Scientist: The binder covers a largely helical surface of adenylate kinase from Amoebophilaceae, where hydrophobic side chains lie beside several arginines.

The target is: MANIVLLGPPGAGKGTQSERIVSQYNLTPIVPGNLMREHINQDTSVGRLLSNYINEGMLAPHKVVMDLVEEQVKAQKHGFKFLFDGFPRAIAQAISLDELLPKHGHQLDAVIFLDVPDEIVKERIRDRAKVSGRVDDQSDEKIATRLEIYHSETLPVVDYYEKQNKLYRVEGMGPVEDVFERIIQVINPLYHK

The starting minibinder is: PPTREEALSVIMQVIAVVFDNGEEDTPLGVEMFRAMVAIIMSGGKSTEAYERARELLERWRNQ

This is the structural model for those sequences.
Amino acid sequence: MANIVLLGPPGAGKGTQSERIVSQYNLTPIVPGNLMREHINQDTSVGRLLSNYINEGMLAPHKVVMDLVEEQVKAQKHGFKFLFDGFPRAIAQAISLDELLPKHGHQLDAVIFLDVPDEIVKERIRDRAKVSGRVDDQSDEKIATRLEIYHSETLPVVDYYEKQNKLYRVEGMGPVEDVFERIIQVINPLYHK
Amino acid sequence: PPTREEALSVIMQVIAVVFDNGEEDTPLGVEMFRAMVAIIMSGGKSTEAYERARELLERWRNQ
Repeated sequence: MANIVLLGPPGAGKGTQSERIVSQYNLTPIVPGNLMREHINQDTSVGRLLSNYINEGMLAPHKVVMDLVEEQVKAQKHGFKFLFDGFPRAIAQAISLDELLPKHGHQLDAVIFLDVPDEIVKERIRDRAKVSGRVDDQSDEKIATRLEIYHSETLPVVDYYEKQNKLYRVEGMGPVEDVFERIIQVINPLYHK
Repeated sequence: PPTREEALSVIMQVIAVVFDNGEEDTPLGVEMFRAMVAIIMSGGKSTEAYERARELLERWRNQ
């Protein structure tokens, strides 16, 4: 079984692929938004989570993300492997994940990057703005800015894992089934080693 | 003051923007996260924090 990070641009179908990977390989998904929602549903856990940040004067979303991830990894250390989706989002988080996993008897085995051409990413950013009701923010300038932000956040993380020989680029174009098959071709050899 | 359901709905919307949509490091995302925390720490009763969070969510949708 393998610990996997899934990276990709907006609109790459990353959520759909995450669900398929989790089901196929019986992984524990680590999705920061879902972890936060779980804490909200358990009222008392939210107060405990937030009091540390208030007391230290460090109320920042990225710190909350790191602590949610570590809490989940600690809770599952007896044999389950993880799929990380939506994390890491910055090189500092990637470095922290590399420190966190060995502390709990794990290692990161692969980072799968869903590779989509920039022109397609621009189209998906534009289409997402229309669907979400962000119609006044469809200028070519703002789309280009959003693409640049995506690259500035994603490329350092991709480079970090590529230098470790853990990065696997997967063509993110085509039907969901075809993309999933390419992902399977990356993951299956990890289990046969 | 907002009802429990209204406060929870706004909290869940902020989570979706900040954590699901990757806004944890943007000025708008940080501001709405802080408004969400104020709602939570007030037990869901702060009208000011609730209205602030709603305003920030609307800005995000309209940008």

Colleague: All structures and outcomes here are computed, and none is confirmed by experiment.

Scientist: What does the first round, Ile15Val in the binder's helix 1, do?

Colleague: Ile15 rests against the target's Gly33, Met36, Arg37 and Ile40. Shortening it is expected to help greatly, making this the current lead, on which the next round builds. Valine keeps only Met36 and Arg37, so a smaller side chain probably seats the helix better.

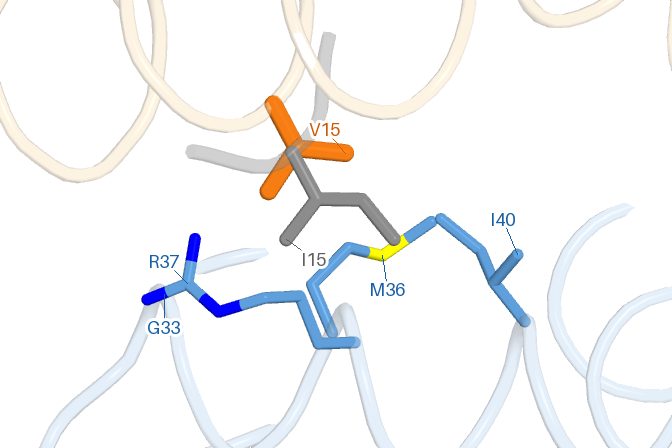
Ile15Val, old side chain gray and new orange, with target Gly33, Met36, Arg37 and Ile40 in blue. Only one of the repeated predictions is pictured each time, with dashes for its possible hydrogen bonds; a bond that most other predictions lack is treated as absent in the text.

Scientist: And Val15Ile/Trp60Tyr?

Colleague: Val15 touches target Met36 and Arg37, while Trp60 in helix 3 has no stable partner. The pair is expected to hurt. Tyr60 finds no partner either, and isoleucine regains target Gly33 and Ile40, again suggesting crowding.

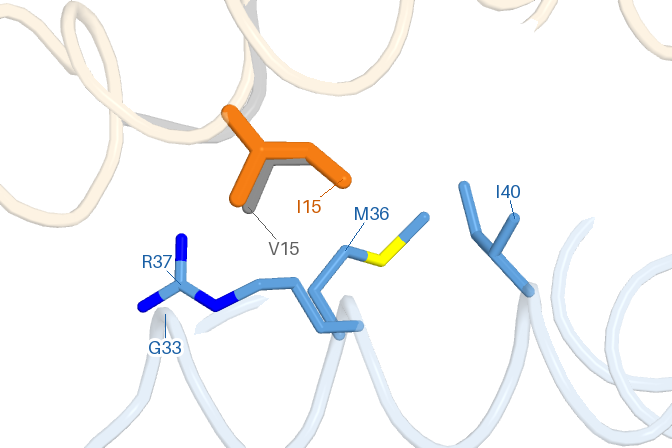
Val15Ile beside target Gly33, Met36, Arg37 and Ile40.

Scientist: What about Met36Glu/Arg61Phe?

Colleague: The binder's Met36, in helix 2, grazes the target's Met36, and Arg61 in helix 3 meets target Arg134. This round is expected to hurt badly. The binder sits differently, with Glu36 pairing with target Arg146 and Phe61 against target Arg37, Ile40 and Ile54. Either substitution could drive the shift.

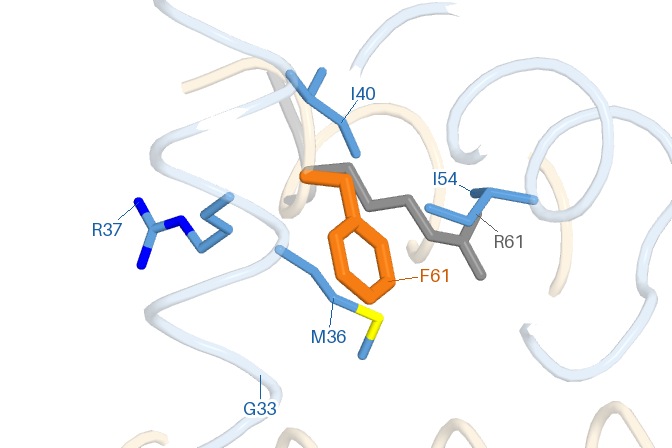
Arg61Phe near target Arg37, Ile40 and Ile54, with the old binder overlaid on the new pose.

Scientist: How does Val37Met/Trp60Asp fare?

Colleague: Val37 in helix 2 nestles among target Leu50, Ile54 and Leu59, and Trp60 remains unengaged. Replacing both is expected to hurt considerably. Met37 loses Ile54, Asp60 and binder Glu23 form salt bridges to target Lys142, and the binder's loop leaves target His62. The new charge pairs apparently cannot offset those losses.

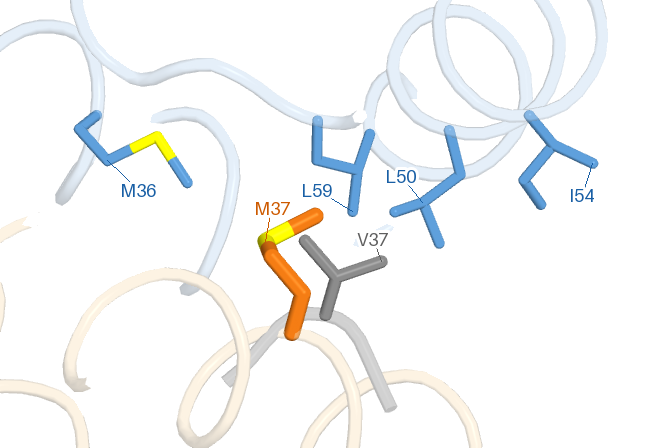
Val37Met among target Leu50, Ile54 and Leu59.

Scientist: What happens with Leu8Arg/Asn21Glu?

Colleague: In helix 1, Leu8 only brushes target Ile40, and Asn21 target Arg89. This round is expected to help, and both substitutions join the current lead. Arg8 hydrogen-bonds to target Asn41 and Glu21 forms a salt bridge with target Arg128. Turning marginal contacts into polar pairings probably explains it, though their shares are unknown.

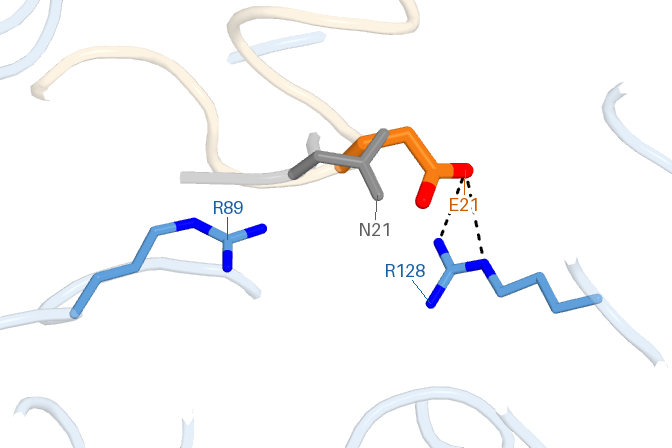
Asn21Glu with target Arg89 and Arg128.

Scientist: And Val15Arg?

Colleague: Val15 sits against target Met36 and Arg37. Arginine there is expected to hurt severely. The binder can no longer be placed reliably, plausibly because a long, positive side chain cannot fit beside Arg37.

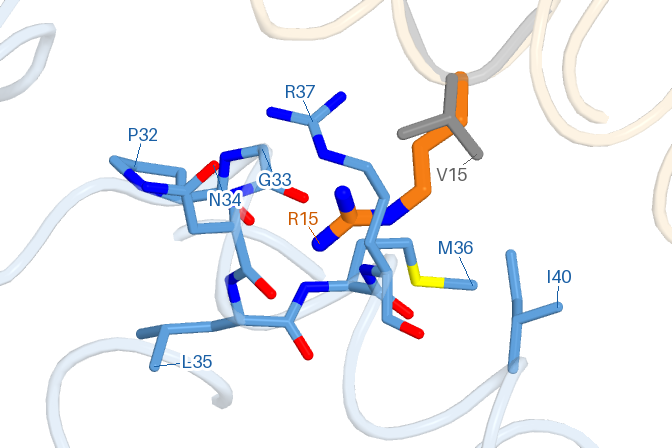
Val15Arg overlaid on the earlier pose, near target Gly33, Met36 and Arg37.

Scientist: What does Phe33Trp/Val37Ile do in helix 2?

Colleague: Phe33 covers target Leu59, Pro61 and Val64, and Val37 covers Leu50, Ile54 and Leu59. Enlarging both is expected to hurt greatly. Trp33 adds target Met36 and a hydrogen bond to Leu59's backbone, but binder Arg34 loses its own bond there, and Ile37 retains only Leu50. The patch seems to have little spare room.

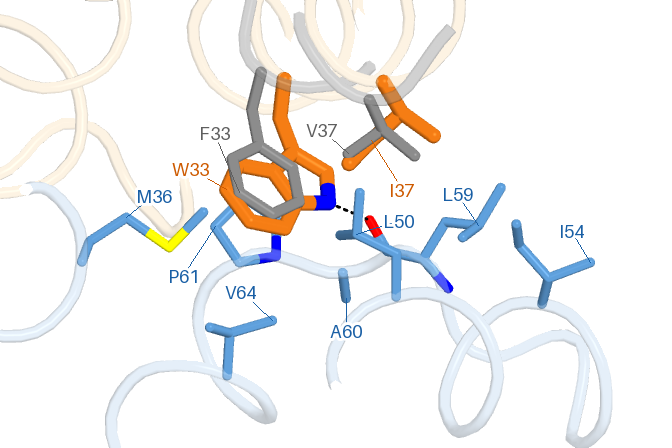
Phe33Trp/Val37Ile against target Leu50, Ile54, Leu59 and Pro61.

Scientist: How about Ile11Asp/Ile40Val?

Colleague: Ile11 in helix 1 contacts target Ile40, while the binder's own Ile40, in helix 2, contacts target Val46 and Leu50. These substitutions are expected to hurt badly. No dependable arrangement emerges, perhaps because one puts charge against a hydrophobic surface while the other shortens a packing side chain.

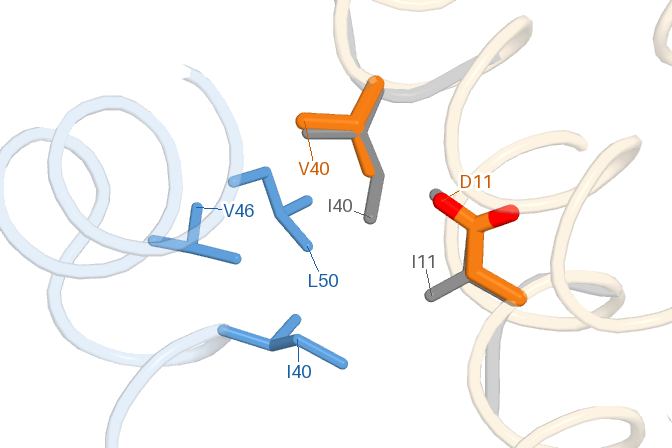
Ile11Asp/Ile40Val overlaid on the earlier pose, with target Ile40, Val46 and Leu50.

Scientist: And Ile11Arg/Met41Glu?

Colleague: Ile11 leans on target Ile40, and Met41 in helix 2 on target Ile54. Charging both is expected to hurt substantially. Arg11 merely skims target Ile40 and Asp43, while Glu41 stays against Ile54, probably a poor neighbor for a carboxylate.

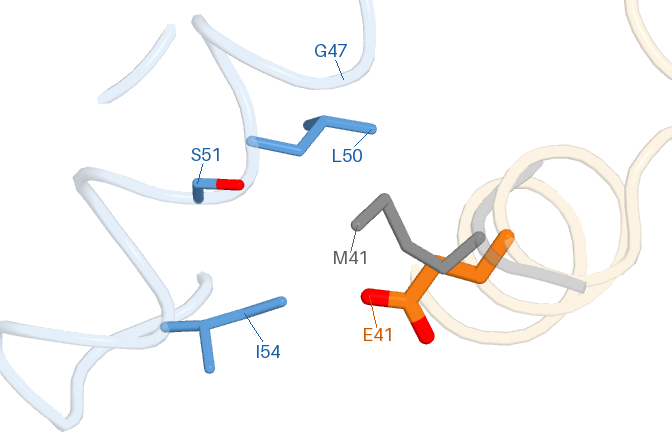
Met41Glu near target Leu50 and Ile54.

Scientist: What about Glu24Tyr/Asp25Leu in the loop?

Colleague: Glu24 touches target Pro61 and His62, and Asp25 hydrogen-bonds to His62. The exchange is expected to help, so both enter the current lead. Tyr24 keeps those neighbors, adds target Val65 and Arg89, and hydrogen-bonds to Gln93. Leu25 lies against Arg89, which also gains a backbone hydrogen bond with binder Glu21. Broader packing is the likely benefit.

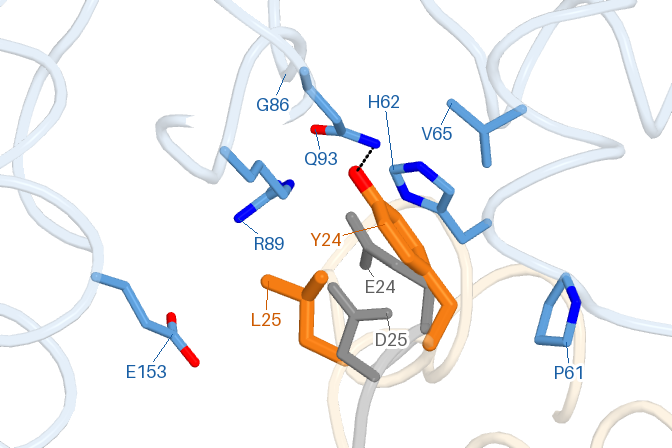
Glu24Tyr/Asp25Leu with target Pro61, His62, Val65, Arg89 and Gln93.

Scientist: What comes of Arg34Glu?

Colleague: Arg34 in helix 2 touches target Leu59 and hydrogen-bonds to its backbone. The substitution is expected to make little difference and is not kept. Glutamate retains the packing without the bond, suggesting that bond is dispensable.

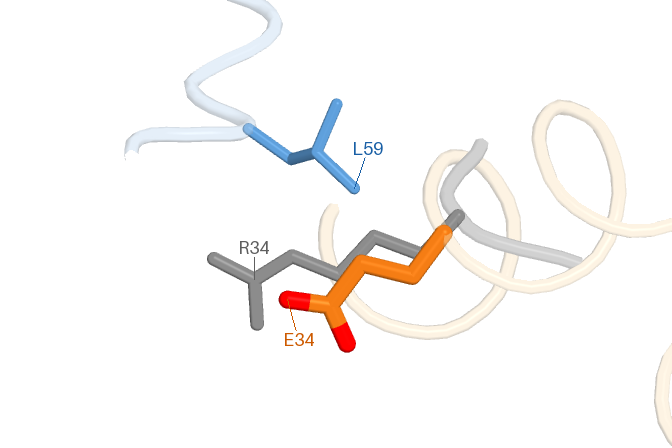
Arg34Glu beside target Leu59.

Scientist: And Arg34Glu/Arg54Lys?

Colleague: Arg34 has those same contacts, and Arg54 in helix 3 has no lasting ones. This is expected to neither help nor hurt, so the current lead stands. Glu34 still meets target Leu59, and Lys54 stays uninvolved.

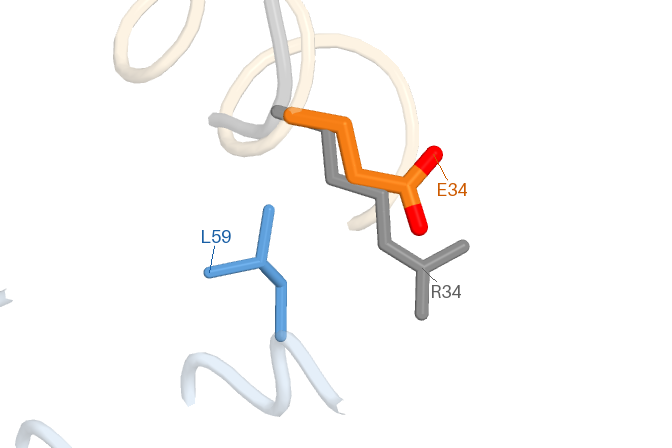
Arg34Glu with target Leu59.

Scientist: What is the effect of Leu25His/Arg61Ser?

Colleague: Leu25 in the loop rests on target Arg89, and Arg61 in helix 3 now touches target Gly133. Together the substitutions are expected to hurt. His25 leaves Arg89 and hydrogen-bonds to target Glu153, while Ser61 meets target Arg134 and makes a backbone hydrogen bond with Gln138. Binder Arg34 also stops packing against target Leu59. The new polar contacts may be worth less than the lost packing, but neither substitution can be singled out.

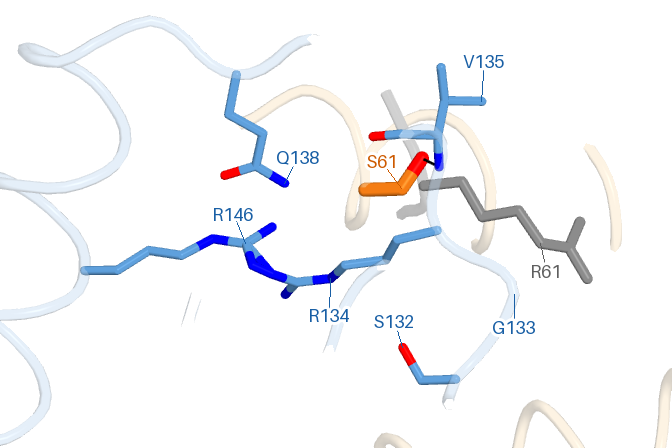
Arg61Ser with target Gly133, Arg134 and Gln138.

Scientist: And Asp20Ile?

Colleague: Asp20 in helix 1 forms a salt bridge with target Arg37 and a backbone hydrogen bond with target Arg89. Isoleucine there is expected to hurt greatly. It still touches Arg37 and keeps the backbone bond, but cannot pair with the arginine's charge, and binder Glu21 loses its backbone bond to Arg89. Since this substitution comes alone, it suggests that the carboxylate is important here.

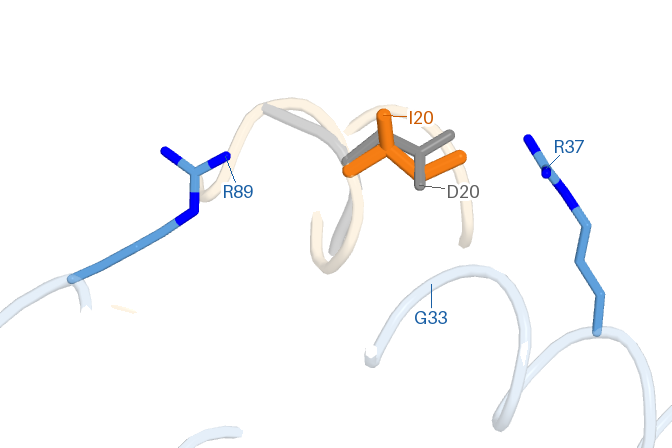
Asp20Ile with target Gly33, Arg37 and Arg89.

Scientist: How does Ala16Glu/Arg34Glu compare?

Colleague: Ala16 in helix 1 grazes target Arg37, while Arg34 holds target Leu59. The expected effect is neutral, and neither substitution is retained. Glu16 only brushes target Arg37 and Ser132, and Glu34 scarcely reaches Leu59, so both positions look peripheral.

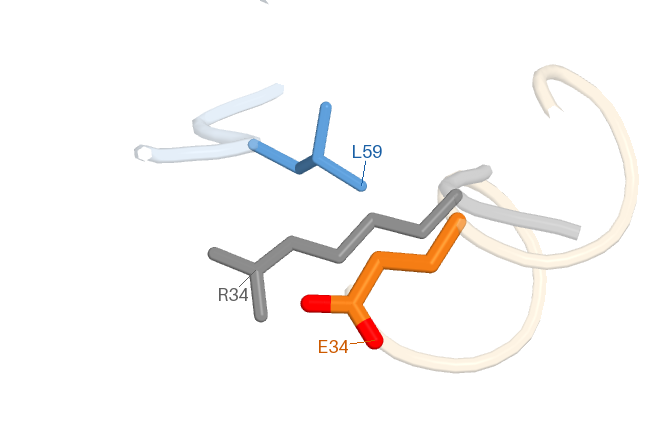
Arg34Glu next to target Leu59.

Scientist: What does Glu21Thr/Gly22Glu do?

Colleague: Glu21, at the end of helix 1, has its salt bridge to target Arg128 and its backbone bond to target Arg89, which Gly22 in the loop only skims. This round is expected to hurt badly. Thr21 keeps the backbone bond and touches target Arg146, but the Arg128 bridge is gone. Glu22 pairs with target Arg89 and Arg146 and meets Ile149, while binder Phe19 loses target Pro32 and Tyr24 loses target Val65. The missing bridge may be responsible, or replacing a flexible glycine may distort the loop.

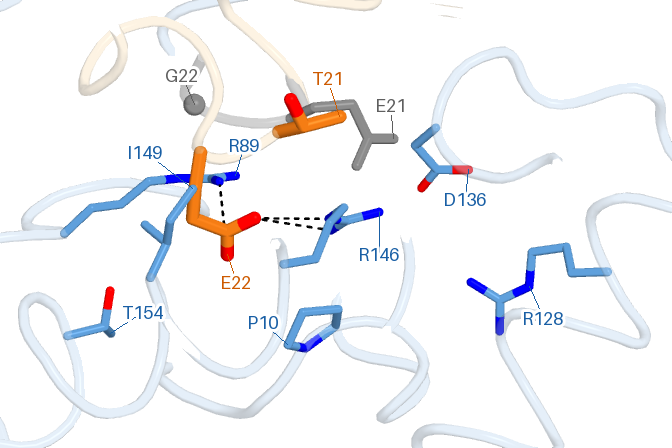
Glu21Thr/Gly22Glu with target Arg89, Arg128, Arg146 and Ile149.

Scientist: Which design comes out best overall?

Colleague: The one carrying Leu8Arg/Ile15Val/Asn21Glu/Glu24Tyr/Asp25Leu. It is predicted to be far better than the start, and its interface is modelled with confidence.

Its sequence is: PPTREEARSVIMQVVAVVFDEGEYLTPLGVEMFRAMVAIIMSGGKSTEAYERARELLERWRNQ

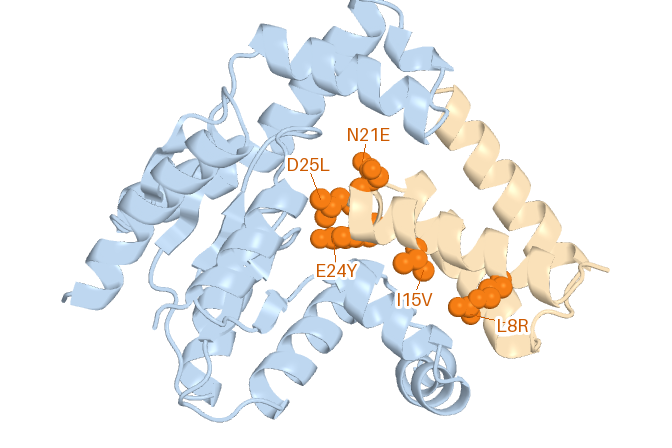
The final complex, target pale blue and binder pale orange, with side chains that differ from the start as orange spheres.

Scientist: So what does this target want from a binder?

Colleague: The predictions favor a closely fitted hydrophobic face. On the binder's helix 1, that means Ile11 and Met12 against target Ile40, a small Val15 against target Met36 and Arg37, and Phe19 reaching target Pro32 and Val65, though positions 12 and 19 are never varied. On helix 2, Phe33, Val37, Ile40 and Met41 cover the patch around target Leu50, Ile54 and Leu59. In the loop, Tyr24 and Leu25 are favored as a pair beside target Arg89.

Around that face, the predictions favor acidic side chains at binder positions 20 and 21, facing target Arg37 and Arg128, along with Arg8 near target Asn41. Binder positions 16, 34 and 54 tolerate the substitutions tried. The things to avoid appear to be extra bulk at 15, 33 and 37, charge at 11, 15 and 41, and loss of the acids at 20 and 21, although only 15 and 20 among these are tested alone.